# Designing a minibinder against a Chloroflexota PCRF domain-containing protein

The site posed a problem of mixed chemistry: its helices displayed aromatic and aliphatic side chains among polar and charged ones, many of them acidic. A binder had to cover the greasy surface while accommodating the charges around it. The target was a PCRF domain-containing protein from Chloroflexota, and the sequence used may represent a single domain.

Target sequence: MDALKQEVRQAWEERVIEAQTKIWETIEPELARWQYEQMNAQRLLSKAQDQAGRETWQTQVDVYQMLVIEAENDLEKEQEELALCEAMIAEIDADLAASD

The starting design was a helical minibinder of 80 residues, with its second and third helices facing the target.

Starting sequence: DDDDVELAAEFIEEKAQRIYEAYAADPRISDRELRRMLYEVLIEAWDLVRERGGSDEALAEVNRAFRRVYREIKDRARRR

Co-folded model of the target and the binder:
Amino acid sequence: MDALKQEVRQAWEERVIEAQTKIWETIEPELARWQYEQMNAQRLLSKAQDQAGRETWQTQVDVYQMLVIEAENDLEKEQEELALCEAMIAEIDADLAASD
Amino acid sequence: DDDDVELAAEFIEEKAQRIYEAYAADPRISDRELRRMLYEVLIEAWDLVRERGGSDEALAEVNRAFRRVYREIKDRARRR
Repeated sequence: MDALKQEVRQAWEERVIEAQTKIWETIEPELARWQYEQMNAQRLLSKAQDQAGRETWQTQVDVYQMLVIEAENDLEKEQEELALCEAMIAEIDADLAASD
Repeated sequence: DDDDVELAAEFIEEKAQRIYEAYAADPRISDRELRRMLYEVLIEAWDLVRERGGSDEALAEVNRAFRRVYREIKDRARRR
């Protein structure tokens, strides 16, 4: 019984590591990059003096904004996964501590 | 400028075709991932034009070329 619970617990821990790895190695670096590039494009848009410049930099603002939104959604999804996994692990730990 | 735009447009067409082929061959690649990969090609094309001293007008023409390719790829993706 306890060995089975520990096996299930390890599966949840592996999901924690997967979610953390996605956040640290992919989602947060991409979000920071897209936010930086969007800010730069917004600055250039504010300086645009003709129609070509306005079209160019508005397009870049829009593209980076969509990439930021997608990365923010990815981050929220993985943070929700982490919260679920941690809650399940805490329940298993409480059961193990209370086991007879 | 015209040479830079032509170069960037050819780059977009070649890369978009390779991306579509990967997407068509692998059902695990989502439409969202396809869109992300295509936008990264556009960003690379912008960098190419800017490194060569291209104007805002050249970049706007690159954007228009990308929109044509993007629509074409999206239409083909509906058949997957």

All structures and binding effects described here were computed, and only experiments could confirm them. Each mutant was made from the best design so far and compared with it. Substitutions always refer to the binder, and target residues are identified as such.

1. R32L replaced a helix 2 arginine that lay against target E70, hydrogen-bonded to its backbone and formed a salt bridge with target D74. The mutant underperformed in silico. No reliable bound pose emerged, but leucine can supply neither polar interaction and probably suited this acidic patch poorly.

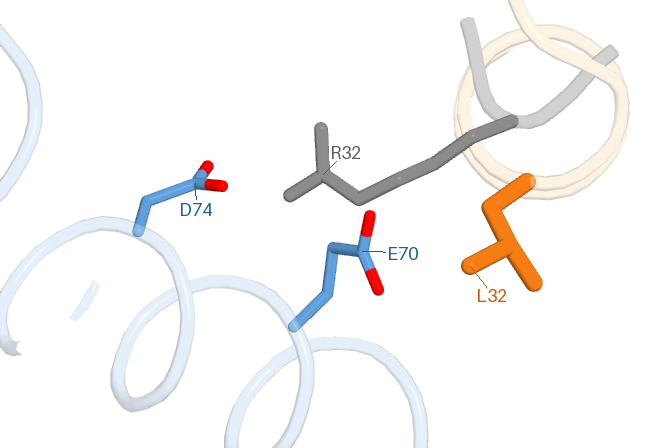
R32L beside target E70 and D74, with the old side chain in gray, the new one in orange and target residues in blue. The close-ups each come from a single predicted structure, whose polar contacts are dashed; some don't hold up in repeat predictions, and the text doesn't count them.

2. W46H put a smaller, more polar ring in place of the helix 2 tryptophan that rested on target Q60, V63 and Y64. This was predicted to be deleterious, and the binder's placement became uncertain. Histidine likely could not cover the surface spanned by the broad indole.

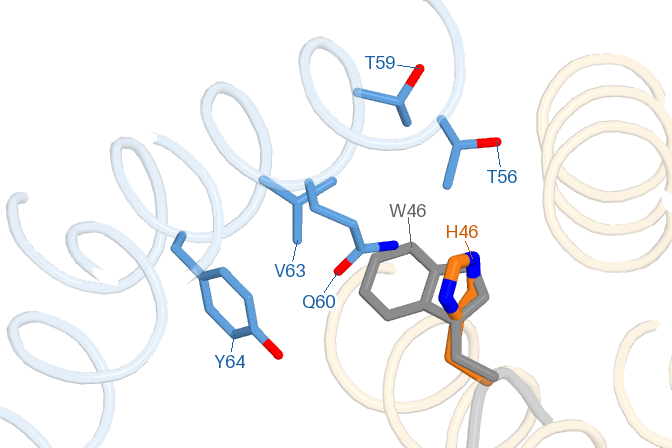
W46H with target T56, T59, Q60, V63 and Y64.

3. On helix 3, N63H exchanged an asparagine that touched target T59 for histidine. The mutant ranked far worse than the starting design and had no well-defined binding mode. A rigid ring may have been too bulky where the helices approached each other.

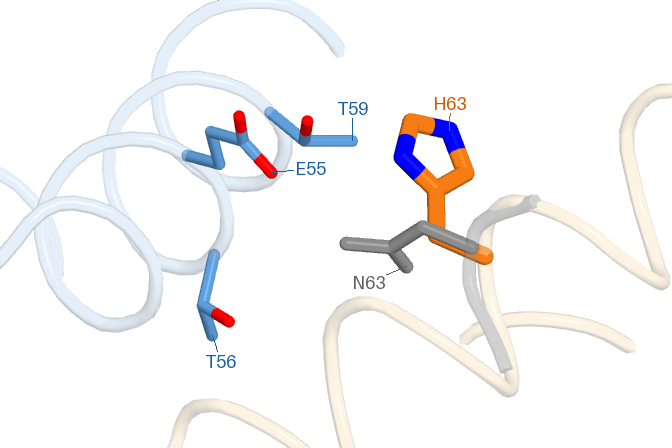
N63H, laid onto the earlier design's pose, near target E55, T56 and T59.

4. Y39P removed a helix 2 tyrosine that packed against target V63 and M66. The substitution was expected to reduce affinity sharply, and the complex could not be modelled with confidence. Proline lacks the amide hydrogen needed for helical hydrogen bonding, so it probably distorted the helix as well as giving up the ring's packing.

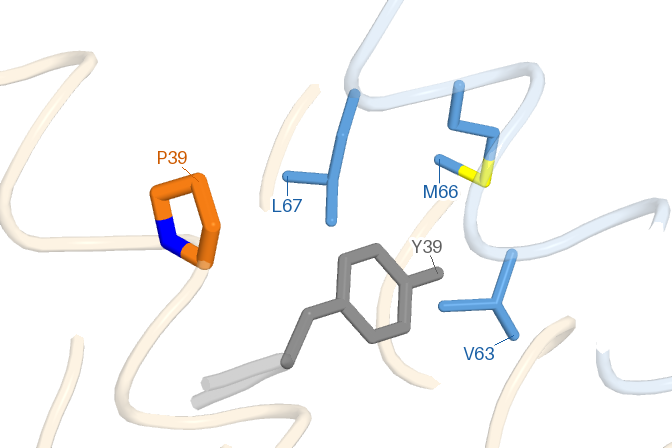
Y39P opposite target V63, M66 and L67.

5. In R36M, methionine replaced the helix 2 arginine that formed salt bridges with target E30 and D74. This mutant ranked worse, with no dependable pose. Methionine kept much of the length and flexibility, which suggested that the charged tip was what mattered between these carboxylates.

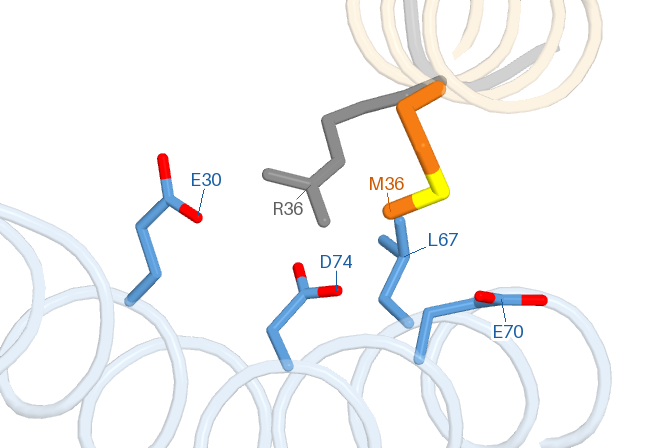
R36M among target E30, L67, E70 and D74.

6. I43K and L59F were made together. Binder I43, on helix 2, had contacted target W34 and Y64, while binder L59, on helix 3, had contacted target T56 and W57. The pair underperformed badly in silico, leaving the interface unresolved. Burying a lysine charge or crowding helix 3 with a phenyl ring could each have been responsible, and their effects could not be separated.

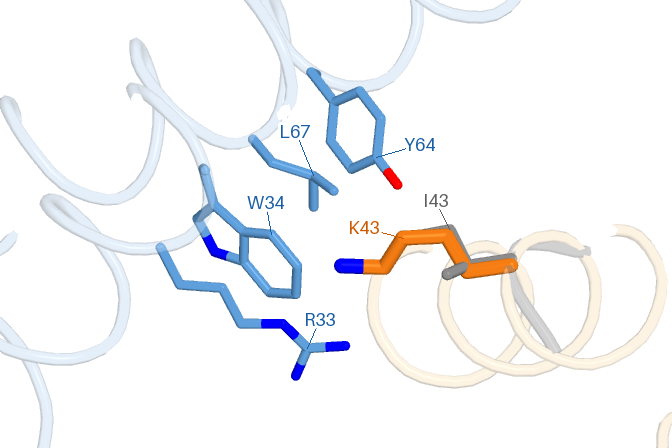
I43K with target R33, W34, Y64 and L67.

7. R32K and R50L changed two helix 2 arginines. The first engaged target E70 and D74, whereas the second only grazed target W57 and Q60. The combination was predicted to be neutral and was not kept. Binder K32 retained the packing against target E70 and the salt bridge to target D74 but lost the backbone hydrogen bond, and binder L50 made no lasting contact. Set beside R32L, this suggested that positive charge mattered more at position 32 than arginine itself.

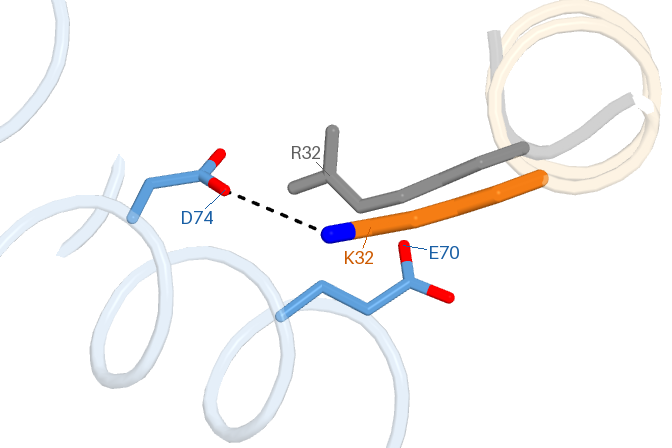
R32K next to target E70 and D74.

8. E40A removed a helix 2 carboxylate that sat close to the like charge of target E30. The substitution was predicted to be deleterious, and no trustworthy pose remained. Relieving repulsion should have helped, so the contacts did not explain the result. Perhaps the longer side chain offered something that alanine could not.

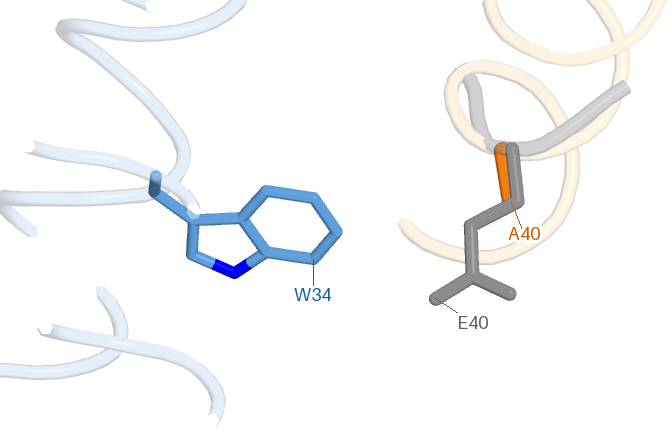
E40A near target W34.

9. D56E and N63F enlarged two helix 3 residues. Binder D56 lay against target G53 and W57, hydrogen-bonded to that tryptophan, made a backbone hydrogen bond with target T56 and sat near the like charge of target D50. Binder N63 touched target T59. The mutant ranked far worse and could not be placed reliably. Crowding by another ring at position 63 would have been consistent with N63H, although the longer acid at 56 may also have contributed.

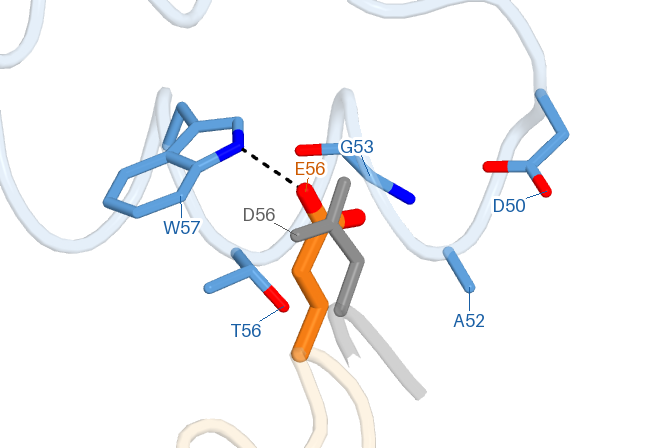
D56E with target D50, A52, G53, T56 and W57.

10. Y39N put a short amide in place of the tyrosine covering target V63 and M66. It was expected to reduce affinity, and the bound geometry was uncertain. Since this loss came without a proline, the ring's hydrophobic packing probably mattered in itself, though asparagine is also a poor helix former.

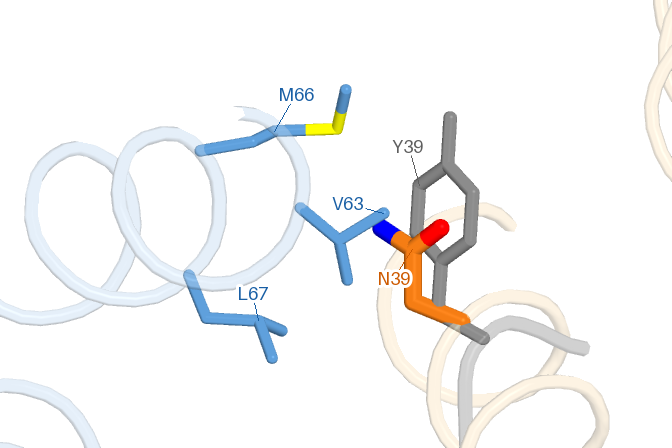
Y39N facing target V63, M66 and L67.

11. I43E introduced an acid where isoleucine had nestled against target W34 and Y64. The mutant underperformed in silico and yielded no convincing complex. The likely cost was stripping water from a carboxylate to set it against aromatic rings.

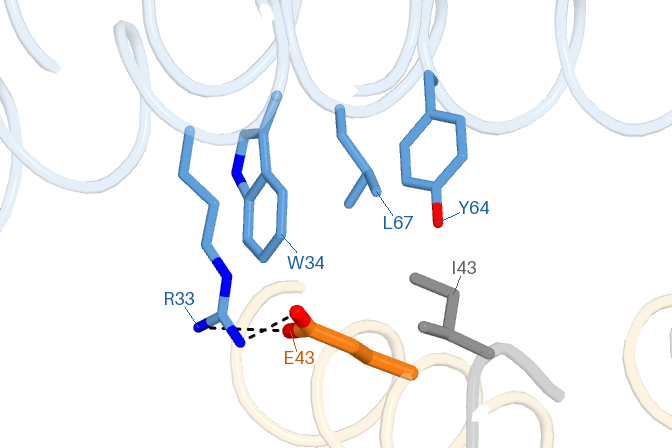
I43E among target R33, W34, Y64 and L67.

12. R50F placed a phenyl ring where arginine had lightly brushed target W57 and Q60. It ranked worse, without a settled pose. Such marginal contacts offered little explanation. Leucine had been tolerated here alongside R32K, so the ring's shape may have mattered more than the lost charge.

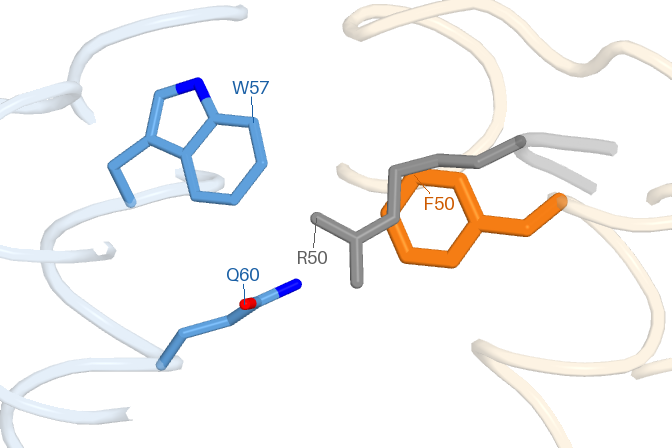
R50F beside target W57 and Q60.

13. I43V trimmed one carbon from the isoleucine that met target W34 and Y64. The mutant outperformed the starting design in silico and became the best design so far. Valine kept both aromatic contacts, while binder W46 gained packing against target T59 and binder D47 formed a salt bridge with target R33. In exchange, binder R32 lost its salt bridge to target D74, binder R35 its contact with target M66, and binder A60 its backbone hydrogen bond to target T56. The smaller hydrophobe may have let helix 2 settle differently against the target.

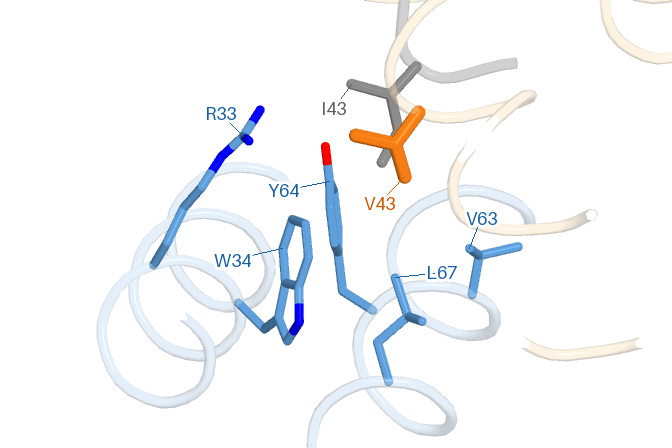
I43V with target R33, W34, V63, Y64 and L67.

14. E13L and E40K were added to the I43V design. Binder E13, on helix 1, had no persistent target contact, and binder E40 still lay near target E30. Together they were expected to enhance affinity, and both were carried forward. Binder K40 formed a salt bridge with target E30, while binder L13 did not engage the target. Turning repulsion into attraction, which alanine could not do, was a plausible reason, but neither substitution was tested alone.

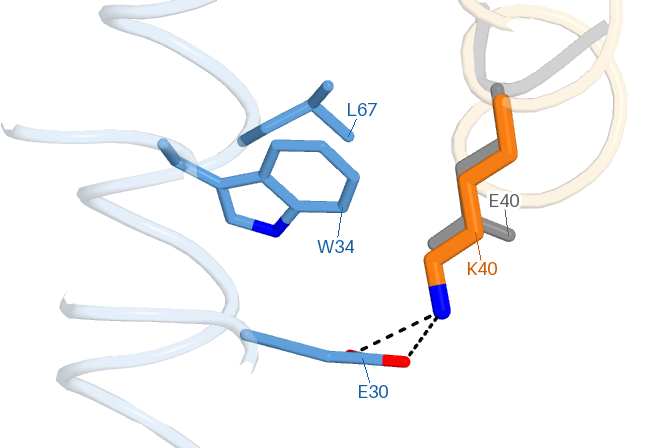
E40K alongside target E30, W34 and L67.

15. V43F installed a large ring in place of the valine, which in the best design so far leaned on target Y64. The change was predicted to be strongly deleterious, and no credible pose was found. With valine ranking above isoleucine, and glutamate and phenylalanine both disfavored, the position seemed to call for a side chain that was both small and nonpolar.

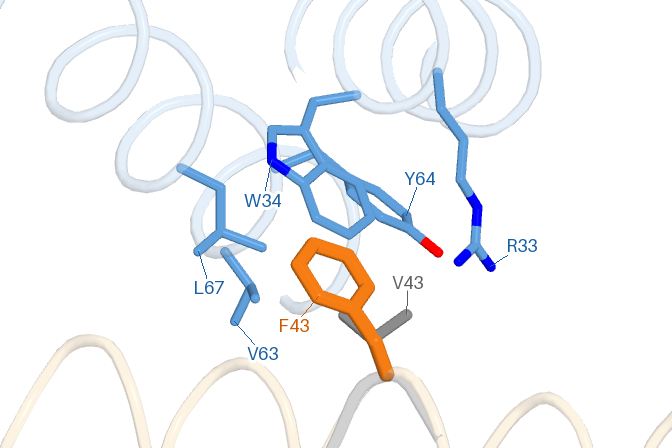
V43F, laid onto the earlier design's pose, with target R33, W34, V63, Y64 and L67.

16. L42E put a charge on helix 2 where leucine made only glancing contact with target V63. The mutant ranked far worse, and its position on the target was unclear. That faint contact could hardly explain so large an effect. The leucine may instead have supported the binder's own hydrophobic core.

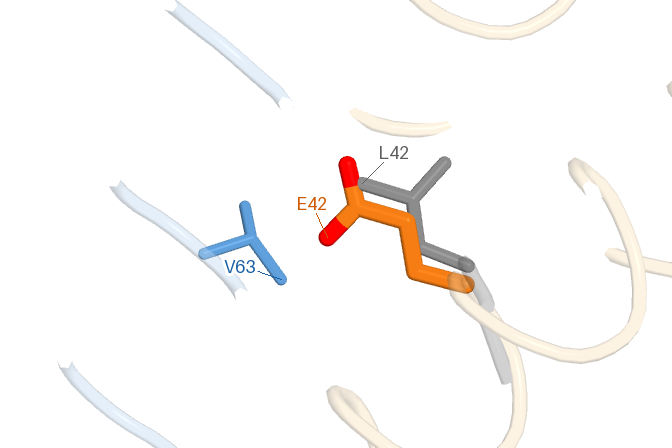
L42E, laid onto the earlier design's pose, near target V63.

17. D4A removed an acid near the start of helix 1 that had no stable contact with the target. The effect was predicted to be neutral, and the substitution was left behind. Alanine found no steady partner either, as one would expect for a position away from the interface.

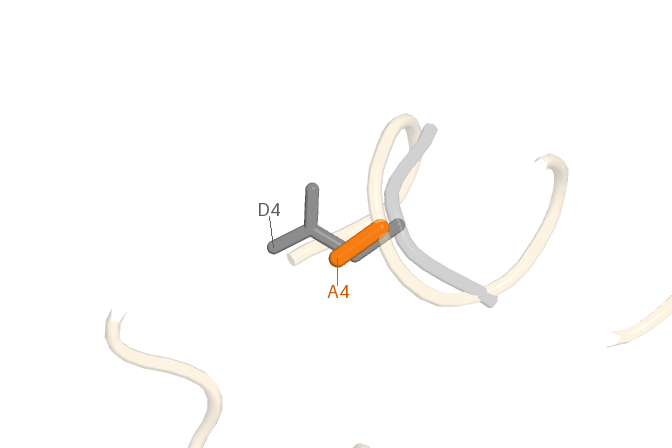
D4A, with no target residue close enough to be drawn.

18. D56V replaced the helix 3 aspartate, which at this stage packed against target W57 and hydrogen-bonded to it. The substitution was predicted to be beneficial and was kept. Valine packed against both target T56 and W57, although binder L59 lost its contact with target T56. A compact hydrophobe probably suited the threonine methyl and the indole better than a carboxylate did, even at the price of a hydrogen bond.

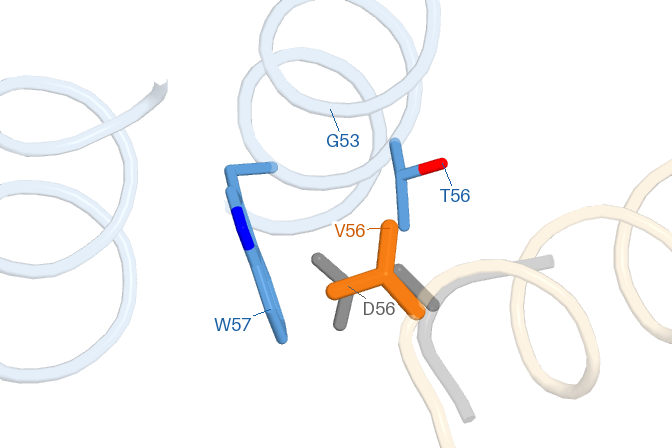
D56V beside target G53, T56 and W57.

19. N63D swapped an amide for an acid of nearly the same shape, at a position that by then only skimmed target T56 and T59. The mutant ranked about level with the best design so far and was not adopted. Aspartate made the same light contacts. Elsewhere, binder L59 regained its packing against target T56, and binder R50 lost a salt bridge with target E37. Taken with the histidine and phenylalanine mutants, this suggested that size mattered more than charge at position 63.

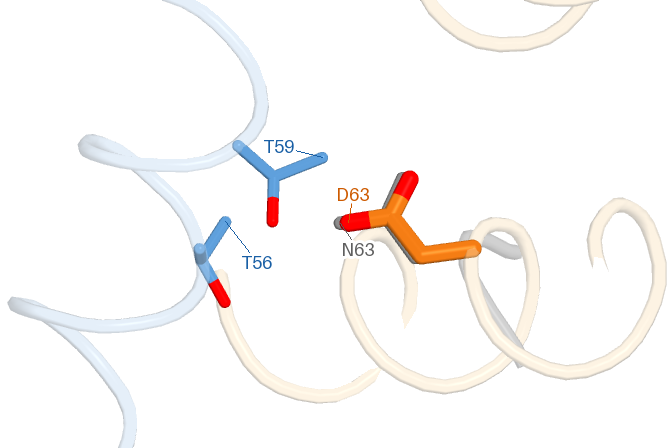
N63D next to target T56 and T59.

The best design overall was mutant 18, which carried E13L, E40K, I43V and D56V. It ranked far better than the starting design, and its interface was predicted with confidence.

Final sequence: DDDDVELAAEFILEKAQRIYEAYAADPRISDRELRRMLYKVLVEAWDLVRERGGSVEALAEVNRAFRRVYREIKDRARRR

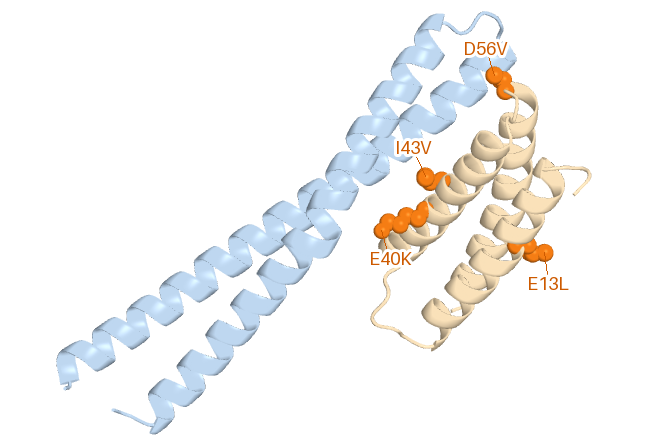
The whole final complex, with the target in pale blue, the binder in pale orange and the side chains that differ from the start as orange spheres.

For this target, the predictions favored a hydrophobic stripe along helix 2, flanked by complementary charges. The stripe needed large aromatics at binder positions 39 and 46, with Y39 on target V63 and M66, and W46 across target T59, Q60, V63 and Y64. Between them, a small nonpolar residue, V43, fitted against target W34 and Y64. Helix 3 extended the packing, with binder V56 on target T56 and W57, and binder L59 on the same tryptophan.

At the acidic end of the site, the predictions favored long, positive side chains. Binder R32 and R35 paired with target E70, binder R36 with target D74, and binder K40 with target E30 while also resting on target W34. Further along the helix, binder D47 paired with target R33, and binder R50 formed a salt bridge with target E37 and a hydrogen bond with target Y64. The roles of binder R35 and D47 rested on modelled contacts alone, since neither was substituted.

The changes to avoid, by these predictions, were uncharged replacements at binder positions 32 and 36, alanine at 40, smaller residues at 39 and 46, and proline within helix 2. Acids at 42 and 43 were also disfavored, as were rings at 43, 50 and 63, the last of which was best left small and polar.